A leucine in a proline-flanked loop marks one end of the binding site on this target, a CheW-like domain-containing protein from Thiodictyon. The structures and binding effects described here were all computed, and experiments might tell a different story.

Target sequence: MNRVERGLPVLLLPTASAAGPWDLMVPVAAVEQVLRAASLGPPAAGAPDWLRGLLPWRGLRVPVVCLGQGAGPAADRPAGPYVVLCRAPTGAPVLPYFALASPTLPRLERVTPGSLSPDPAAAPGRPFSVIALRLQGQPAVLLDPDALQRALLAASGLC

Starting binder: RRRFRFSFDAADTDEDWRLYNEFIRRERGGLTVREAYDEMFEIMRADGLLSPEVEEVLRRRRR

Predicted complex (target, then binder):
């Protein structure tokens, strides 16, 4: 089946930063499930601000990351209503899952040829991103899961 | 409208939740994360978003 012709489904998680609002874009193929989070276990002392806490799931403690507003240490704050549980990239899965916090139920969109364009207003240096772009004119950032997994491993192994 | 939404309120239904995640599972198909990013990479190339330099970096990072 030619998935490029049908379009690649992605989830869009609204975020905000000093550079303004944008969506975090994650291919649905990387998504294991979307959960309503209750409480998170606290992150290790000294954890980065974007590491919001640990989600108990299927006997694992899955790190929950917030890549926008509210990314500070938040062990006492709820994860928000939603977390997007993601499978780690194939080939170097030292951490098999991570999760992304979302204030809303993520929107599903399809990426098709012709739907992407450059984002000339994109600020440089967004963490854990492959590229900042526009999807159907909306600013979005494609998650770099390898970079995020590496950062999560460094945070858990050193804290 | 609740077709692909999950209400946070107490009126949140198990059926809405089941349908949302069922839809996600269907859309995920059998792709690995790497395969999905390969497809995303191809669409980005088709739309002129990849320079040869960026393509080389992305190729090396997939190893």
């Amino acid at each position: 089946m030619n998935r490029v012709e049908r379009g690649l489904p992605v989830l869009l998680l609204p975020t905000a930063s000093a550079a303004g609002p944008w969506d975090l874009m994650v291919p649905v193929a990387a998504v294991e499930q979307v959960l309503r989070a209750a409480s998170l276990g606290p992150p290790a002392a000294g954890a980065p601000d974007w590491l919001r806490g640990l989600l108990p799931w299927r006997g694992l403690r899955v790190p929950v990351v917030c890549l926008g507003q509210g990314a500070g240490p938040a062990a006492d704050r709820p994860a928000g209503p939603y977390v997007v549980l993601c499978r780690a990239p194939t080939g170097a899965p030292v951490l098999p899952y991570f999760a992304l916090a979302s204030p809303t139920l993520p929107r599903l969109e399809r990426v098709t040829p012709g739907s992407l364009s450059p984002d000339p207003a994109a600020a440089p240096g967004r963490p854990f991103s492959v590229i900042a772009l526009r999807l159907q004119g909306q600013p979005a950032v494609l998650l770099d899961p390898d970079a995020l997994q590496r950062a999560l491993l460094a945070a858990s192994g050193l804290c | 409208r609740r077709r692909f939404r999950f209400s946070f309120d107490a009126a949140d239904t198990d059926e809405d939740w089941r349908l949302y995640n069922e839809f996600i599972r269907r859309e995920r198909g059998g792709l690995t994360v790497r395969e999905a990013y390969d497809e995303m990479f191809e669409i980005m190339r088709a739309d002129g978003l990849l320079s040869p330099e960026v393509e080389e970096v992305l190729r090396r990072r997939r190893r």

The binder's first helix lay along the target strand containing V34. Its second helix ran from target P27 to that loop leucine, L116, and its third reached target D144. Each variant was built on the baseline, the best design up to that point, and compared with it.

D12I+Y37W+I43F left predicted binding about the same. Binder Y37, in the second helix, had hydrogen-bonded to the backbone of target L143. Tryptophan bonded to the backbone of target R87 instead and reached C86 and F98 in a shifted pose. Binder I12 met target L105 and F43 spread toward P113, but the added bulk brought no net benefit.

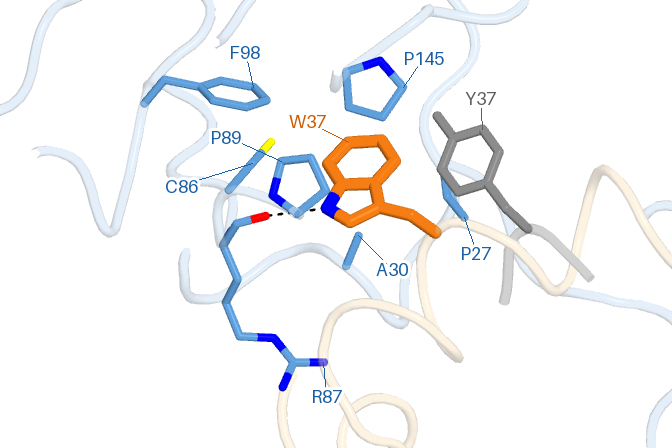
Y37W near target P27, R87 and F98, with the old side chain gray, the new one orange and target residues blue. Each close-up shows one of several predicted models, with close polar atoms joined by dashes; only those that persist from model to model count as bonds in the text.

F6W+L31M+D47N+L49I made no appreciable difference to the calculation. Binder D47 had hydrogen-bonded to the backbone of target G114, S115 and L116, as suits a carboxylate facing a loop's amide groups. Asparagine lost those bonds, and binder I49 lost target L133. Closer contact between binder M31 and target L8 and A29 may have compensated.

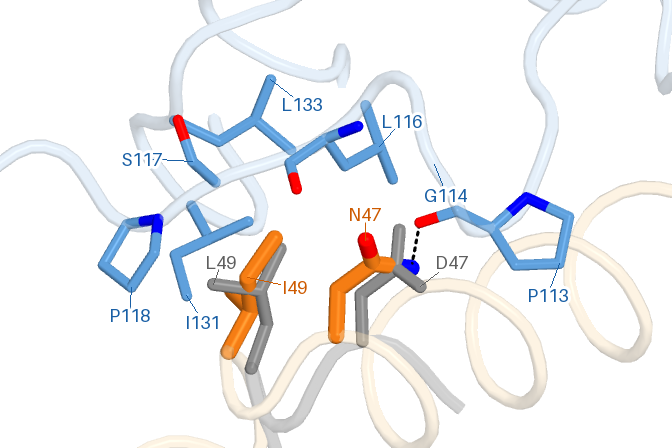
D47N and L49I beside target P113, L116 and L133.

With E39A+D47Q+L49N, predicted binding again held level. Binder Q47 kept only the backbone bond to target L116, N49 withdrew from most of the loop, and A39 still touched target L8. A smaller polar residue was evidently tolerated at 49 in this combination.

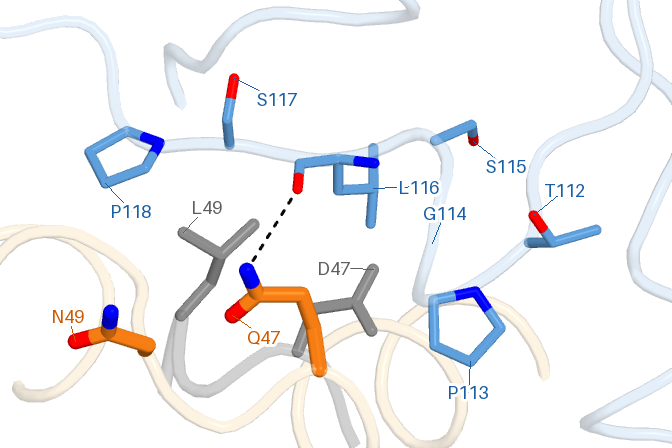
D47Q and L49N along the target loop from T112 to P118.

T32L+V33W+D47W+L49Y produced a large predicted loss. Binder V33 had rested on target A30 and P89, whereas tryptophan reached in to F98 and L100, and W47 gave up the aspartate's loop bonds. The pose shifted, and binder N21 lost its bond to the backbone of target V34. The bulkier residues may have pulled the binder out of register.

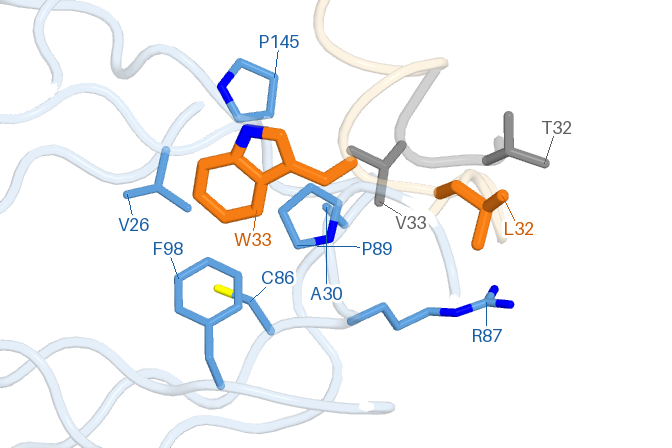
V33W and T32L near target A30, R87, P89 and F98.

E27D+L31M+R34Y+D47F was predicted to bind far worse. Binder F47 touched only target P113 and had no side-chain group to bond with the loop. The shorter binder D27 kept the salt bridge to target R110 but lost L108. A new hydrogen bond from binder Y34 to target D146 apparently could not offset these losses.

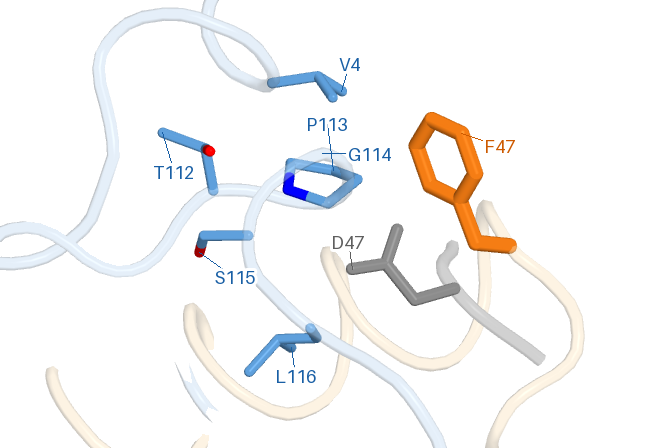
D47F beside target P113, G114, S115 and L116.

The calculation disfavored R5K+F23M+L31F+M44Y. Binder Y44 extended the methionine's contact with target I131 to L116, L133 and L142, while F31 met target R3 and L8, and M23 stayed on L108. Placing a hydroxyl among hydrocarbons could have been costly, but the contacts gave no clear explanation.

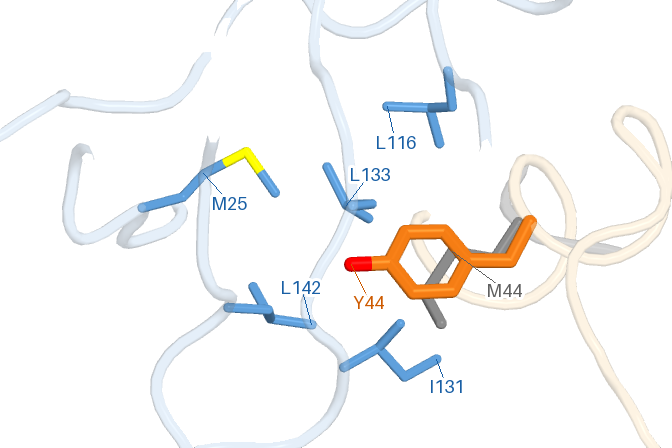
M44Y among target L116, I131, L133 and L142.

F6D+Y20M+E39Y+M40V was predicted to bind about as well as the baseline. Binder M20 stayed against target V34 and L105 but lost the tyrosine's bond to the P106 backbone. Binder V40 no longer reached target V111 or L116, while Y39 added R3 and V4, so gains and losses may have cancelled.

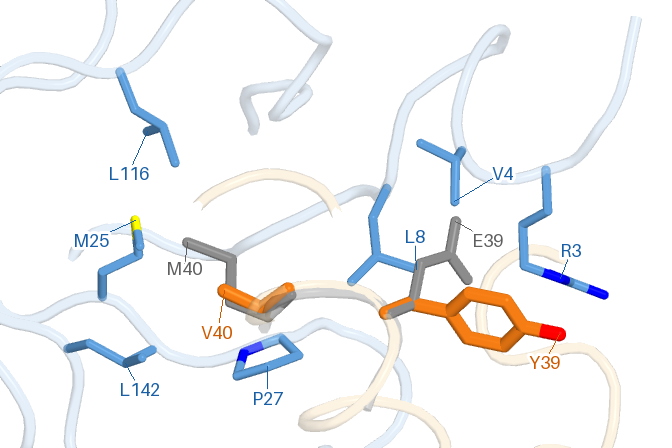
M40V and E39Y near target R3, V4, L8 and L142.

F23L+I24W+M44W+L49S was also neutral in the calculation. Binder W24 left target L11 and spread toward Q33 and V34, and neighboring binder N21 lost its backbone bond there. Binder W44 covered target L116 and L133, which S49 had largely vacated, so one side chain may have stood in for the other.

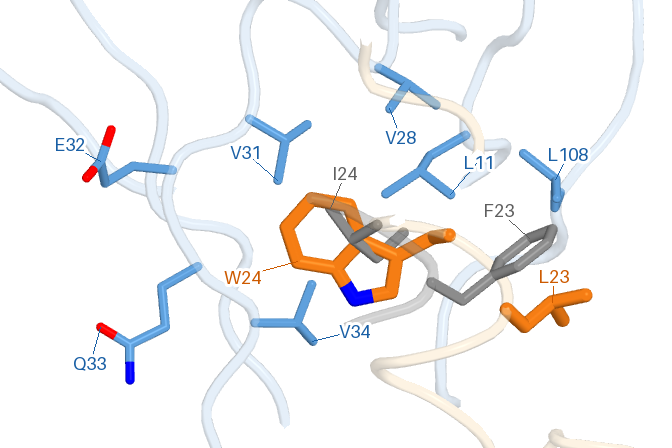
I24W and F23L near target L11, V31, V34 and L108.

S7N+E27L+A36G gave a predicted gain and became the baseline. In the first helix, binder L27 surrendered the glutamate's salt bridge to target R110 but kept P9 and L108, nonpolar neighbors that plausibly suit leucine better. Binder N7 made no lasting contact and G36 only grazed the target. Leucine offered the simplest explanation, though it was not tested alone.

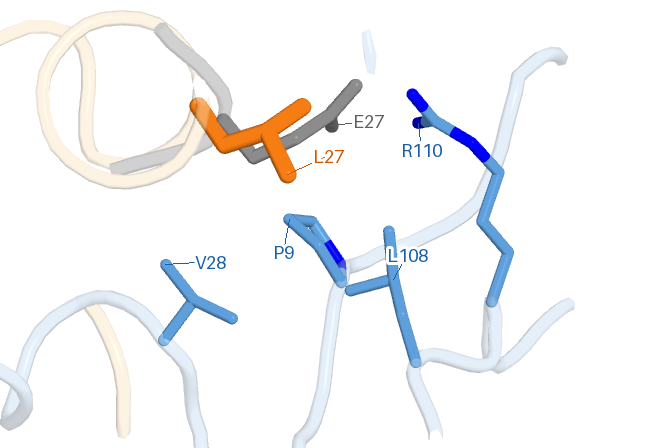
E27L beside target P9, L108 and R110.

F6Y+V33L+R34K was predicted to bind worse. Binder L33 reached target F98, L143 and P145, and K34 preserved the salt bridge that R34 made with target D146 in this baseline. The pose shifted, however, and binder I24 and R28 lost target V31 and V28, respectively. As with tryptophan, a larger residue at 33 may have unseated the first helix.

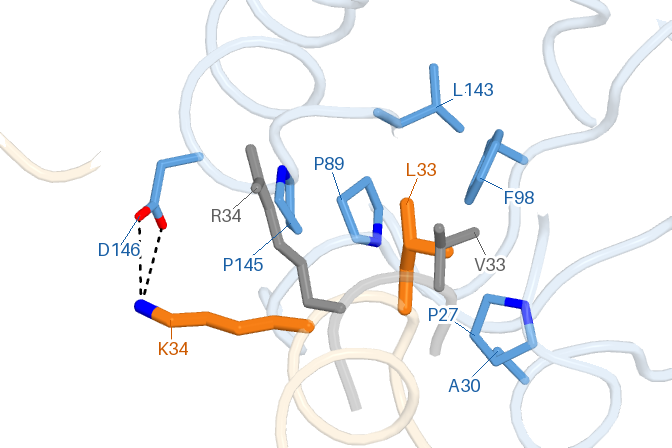
V33L and R34K near target P89, F98 and D146, with the old binder laid onto the new pose.

A predicted loss followed Y37N+D47N+R61Y. Binder N37 retained the bond to the backbone of target L143 but lost the ring's contacts with P27 and P145. Binder N47 lost the loop bonds, and Y61 lost salt bridges to target D144 and D146. Since D47N had been tolerated earlier, the missing ring or charge was the likelier cause.

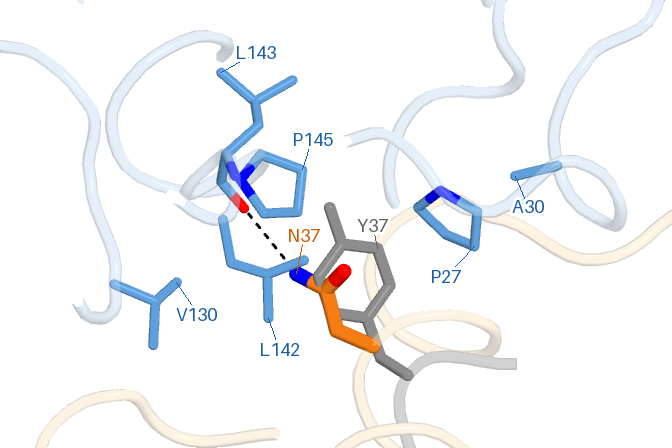
Y37N near target P27, L142, L143 and P145.

A10S+W17Y+M44L+V57I was favored by the calculation, and all these replacements were carried forward. Binder Y17 kept the tryptophan's contacts with target V34, L35, R36 and Y82 but released L105. Binder A11 now lay against that leucine, and the backbone of binder A11 and D12 bonded to target Y82 and R36. The smaller ring may have let this loop settle closer. Binder L44 stayed on target I131, and I57 added contact with V130, which could also have helped.

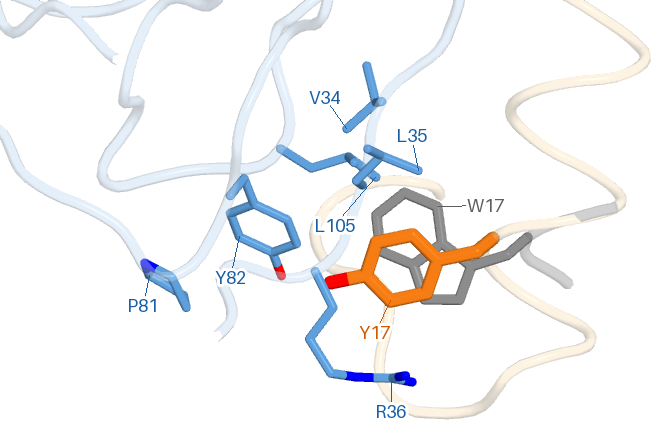
W17Y beside target V34, R36, Y82 and L105.

D14E+F23L+R28K left the prediction essentially unchanged. Binder E14 maintained the salt bridge to target R36, and L23 still covered L108. Binder K28 lost the arginine's bond to the backbone of target E32 but also its close approach to the positively charged target R87, perhaps an even trade.

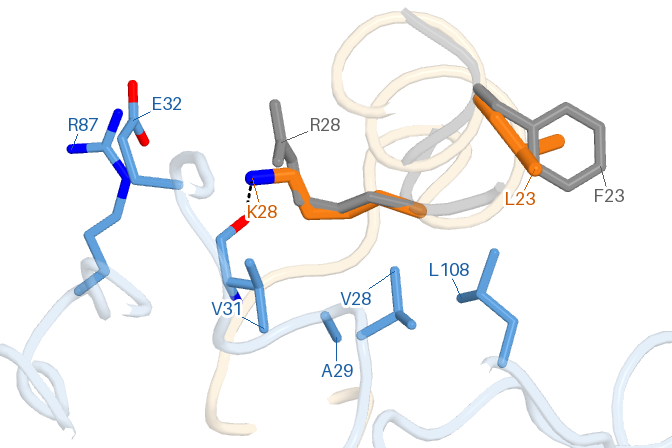
R28K and F23L near target V31, E32, R87 and L108.

For F4V+F23W+Y37S+V54T, the predicted loss was large. The model could not place this binder reliably, so its contacts could not be interpreted. In the baseline, binder F4 and F23 had touched target L108, and V54 had touched V130 and I131. Removing the Y37 ring was a plausible contributor, in line with the Y37N variant.

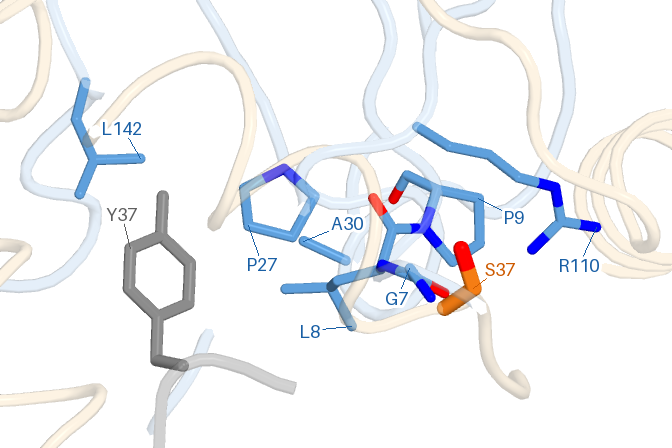
Y37S with target P27, A30 and L142, shown with the variant laid onto the earlier design's pose.

D9N+F23L+I43K+D47N was disfavored by the calculation. Binder I43 had lain against target V111 and L116, but lysine kept only V111, and N47 again lost the loop bonds. F23L and D47N had each appeared in neutral variants, so suspicion fell on the new charge beside a nonpolar patch, possibly compounded by the looser hold on the loop.

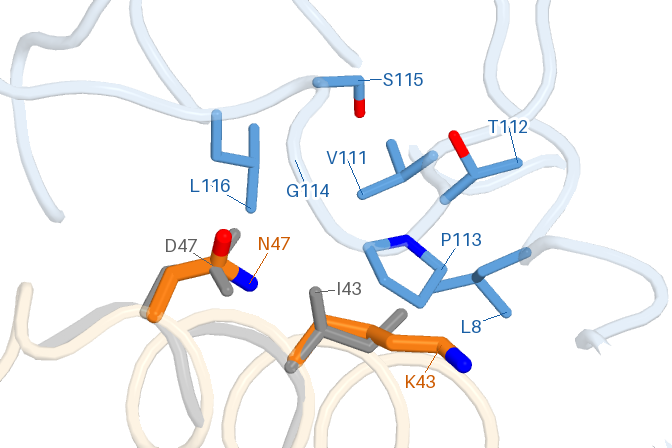
D47N and I43K beside target V111, P113 and L116.

G36V+L44W+R60E+R61H was predicted to bind much worse. The pose shifted, with binder W44 leaving target I131 for L8, V111 and P113, and H61 losing the salt bridge to target D146. Binder V36 pressed against target L8 and P27 where glycine had left room. Tryptophan at 44 had been tolerated alongside S49, so crowding here may have depended on L49 or V36.

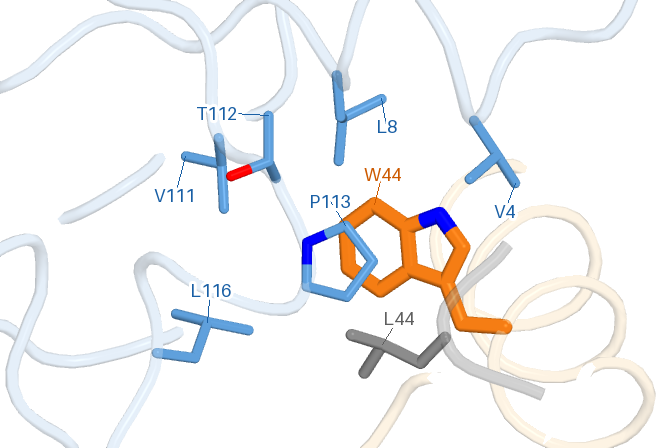
L44W near target L8, V111 and P113, with the old binder laid onto the new pose.

A11I+F23L+I24M brought neither a predicted gain nor a loss. Binder I11 kept its backbone bond to target Y82 and added nonpolar contact there. Binder M24 lost target V31, and L23 only brushed L108, which may have offset that addition.

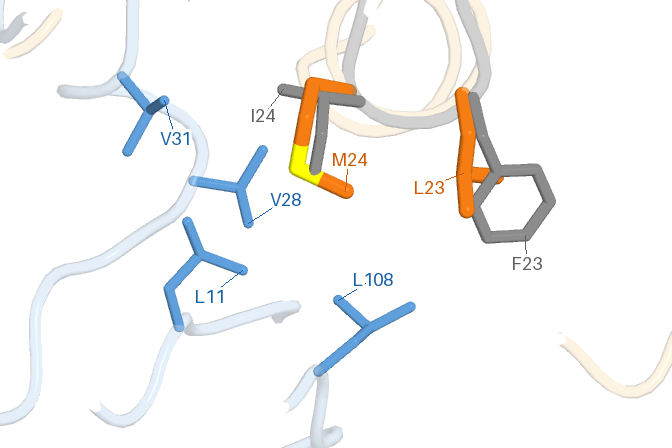
I24M and F23L near target L11, V28, V31 and L108.

The best design overall combined S7N+E27L+A36G with A10S+W17Y+M44L+V57I. It was predicted to bind better than the start, with a confidently modelled interface.

Final binder: RRRFRFNFDSADTDEDYRLYNEFIRRLRGGLTVREGYDEMFEILRADGLLSPEVEEILRRRRR

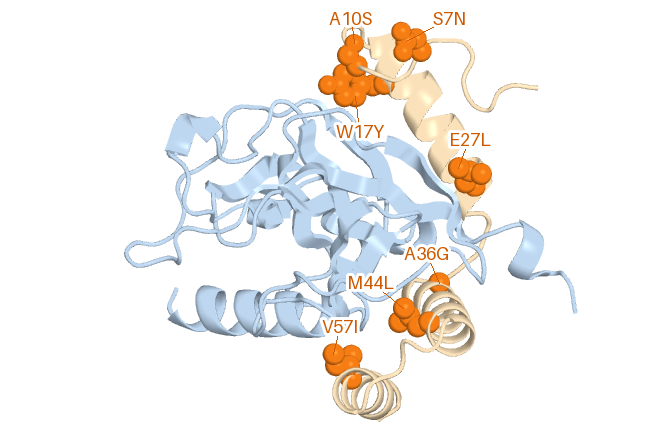
The final complex, with the target pale blue, the binder pale orange and side chains that differ from the start as orange spheres.

For this target, the predictions favor moderately sized nonpolar side chains and hydrogen bonds to exposed backbone. In the binder's first helix, that means tyrosine at 17 beside target V34 and Y82, N21 and R28 bonding to the target backbone from V31 to V34, and nonpolar residues at 20, 23, 24 and 27. The second helix appears to need a compact valine at 33 and an aromatic ring at 37, near target P27 and P145. The best design also had little bulk at 36 and aliphatic residues at 43, 44 and 57, facing target V111, I131 and V130, respectively.

Aspartate at binder 47 fitted the backbone of the target's L116 loop, although amides were sometimes tolerated, and R61 complemented target D146. The predictions argue against enlarging 33, shrinking 37 to a small polar residue, or placing a charge at 43 or an aromatic ring at 47. Because replacements always came in groups, these preferences are inferences, and added contacts were often no advantage, especially when the pose moved.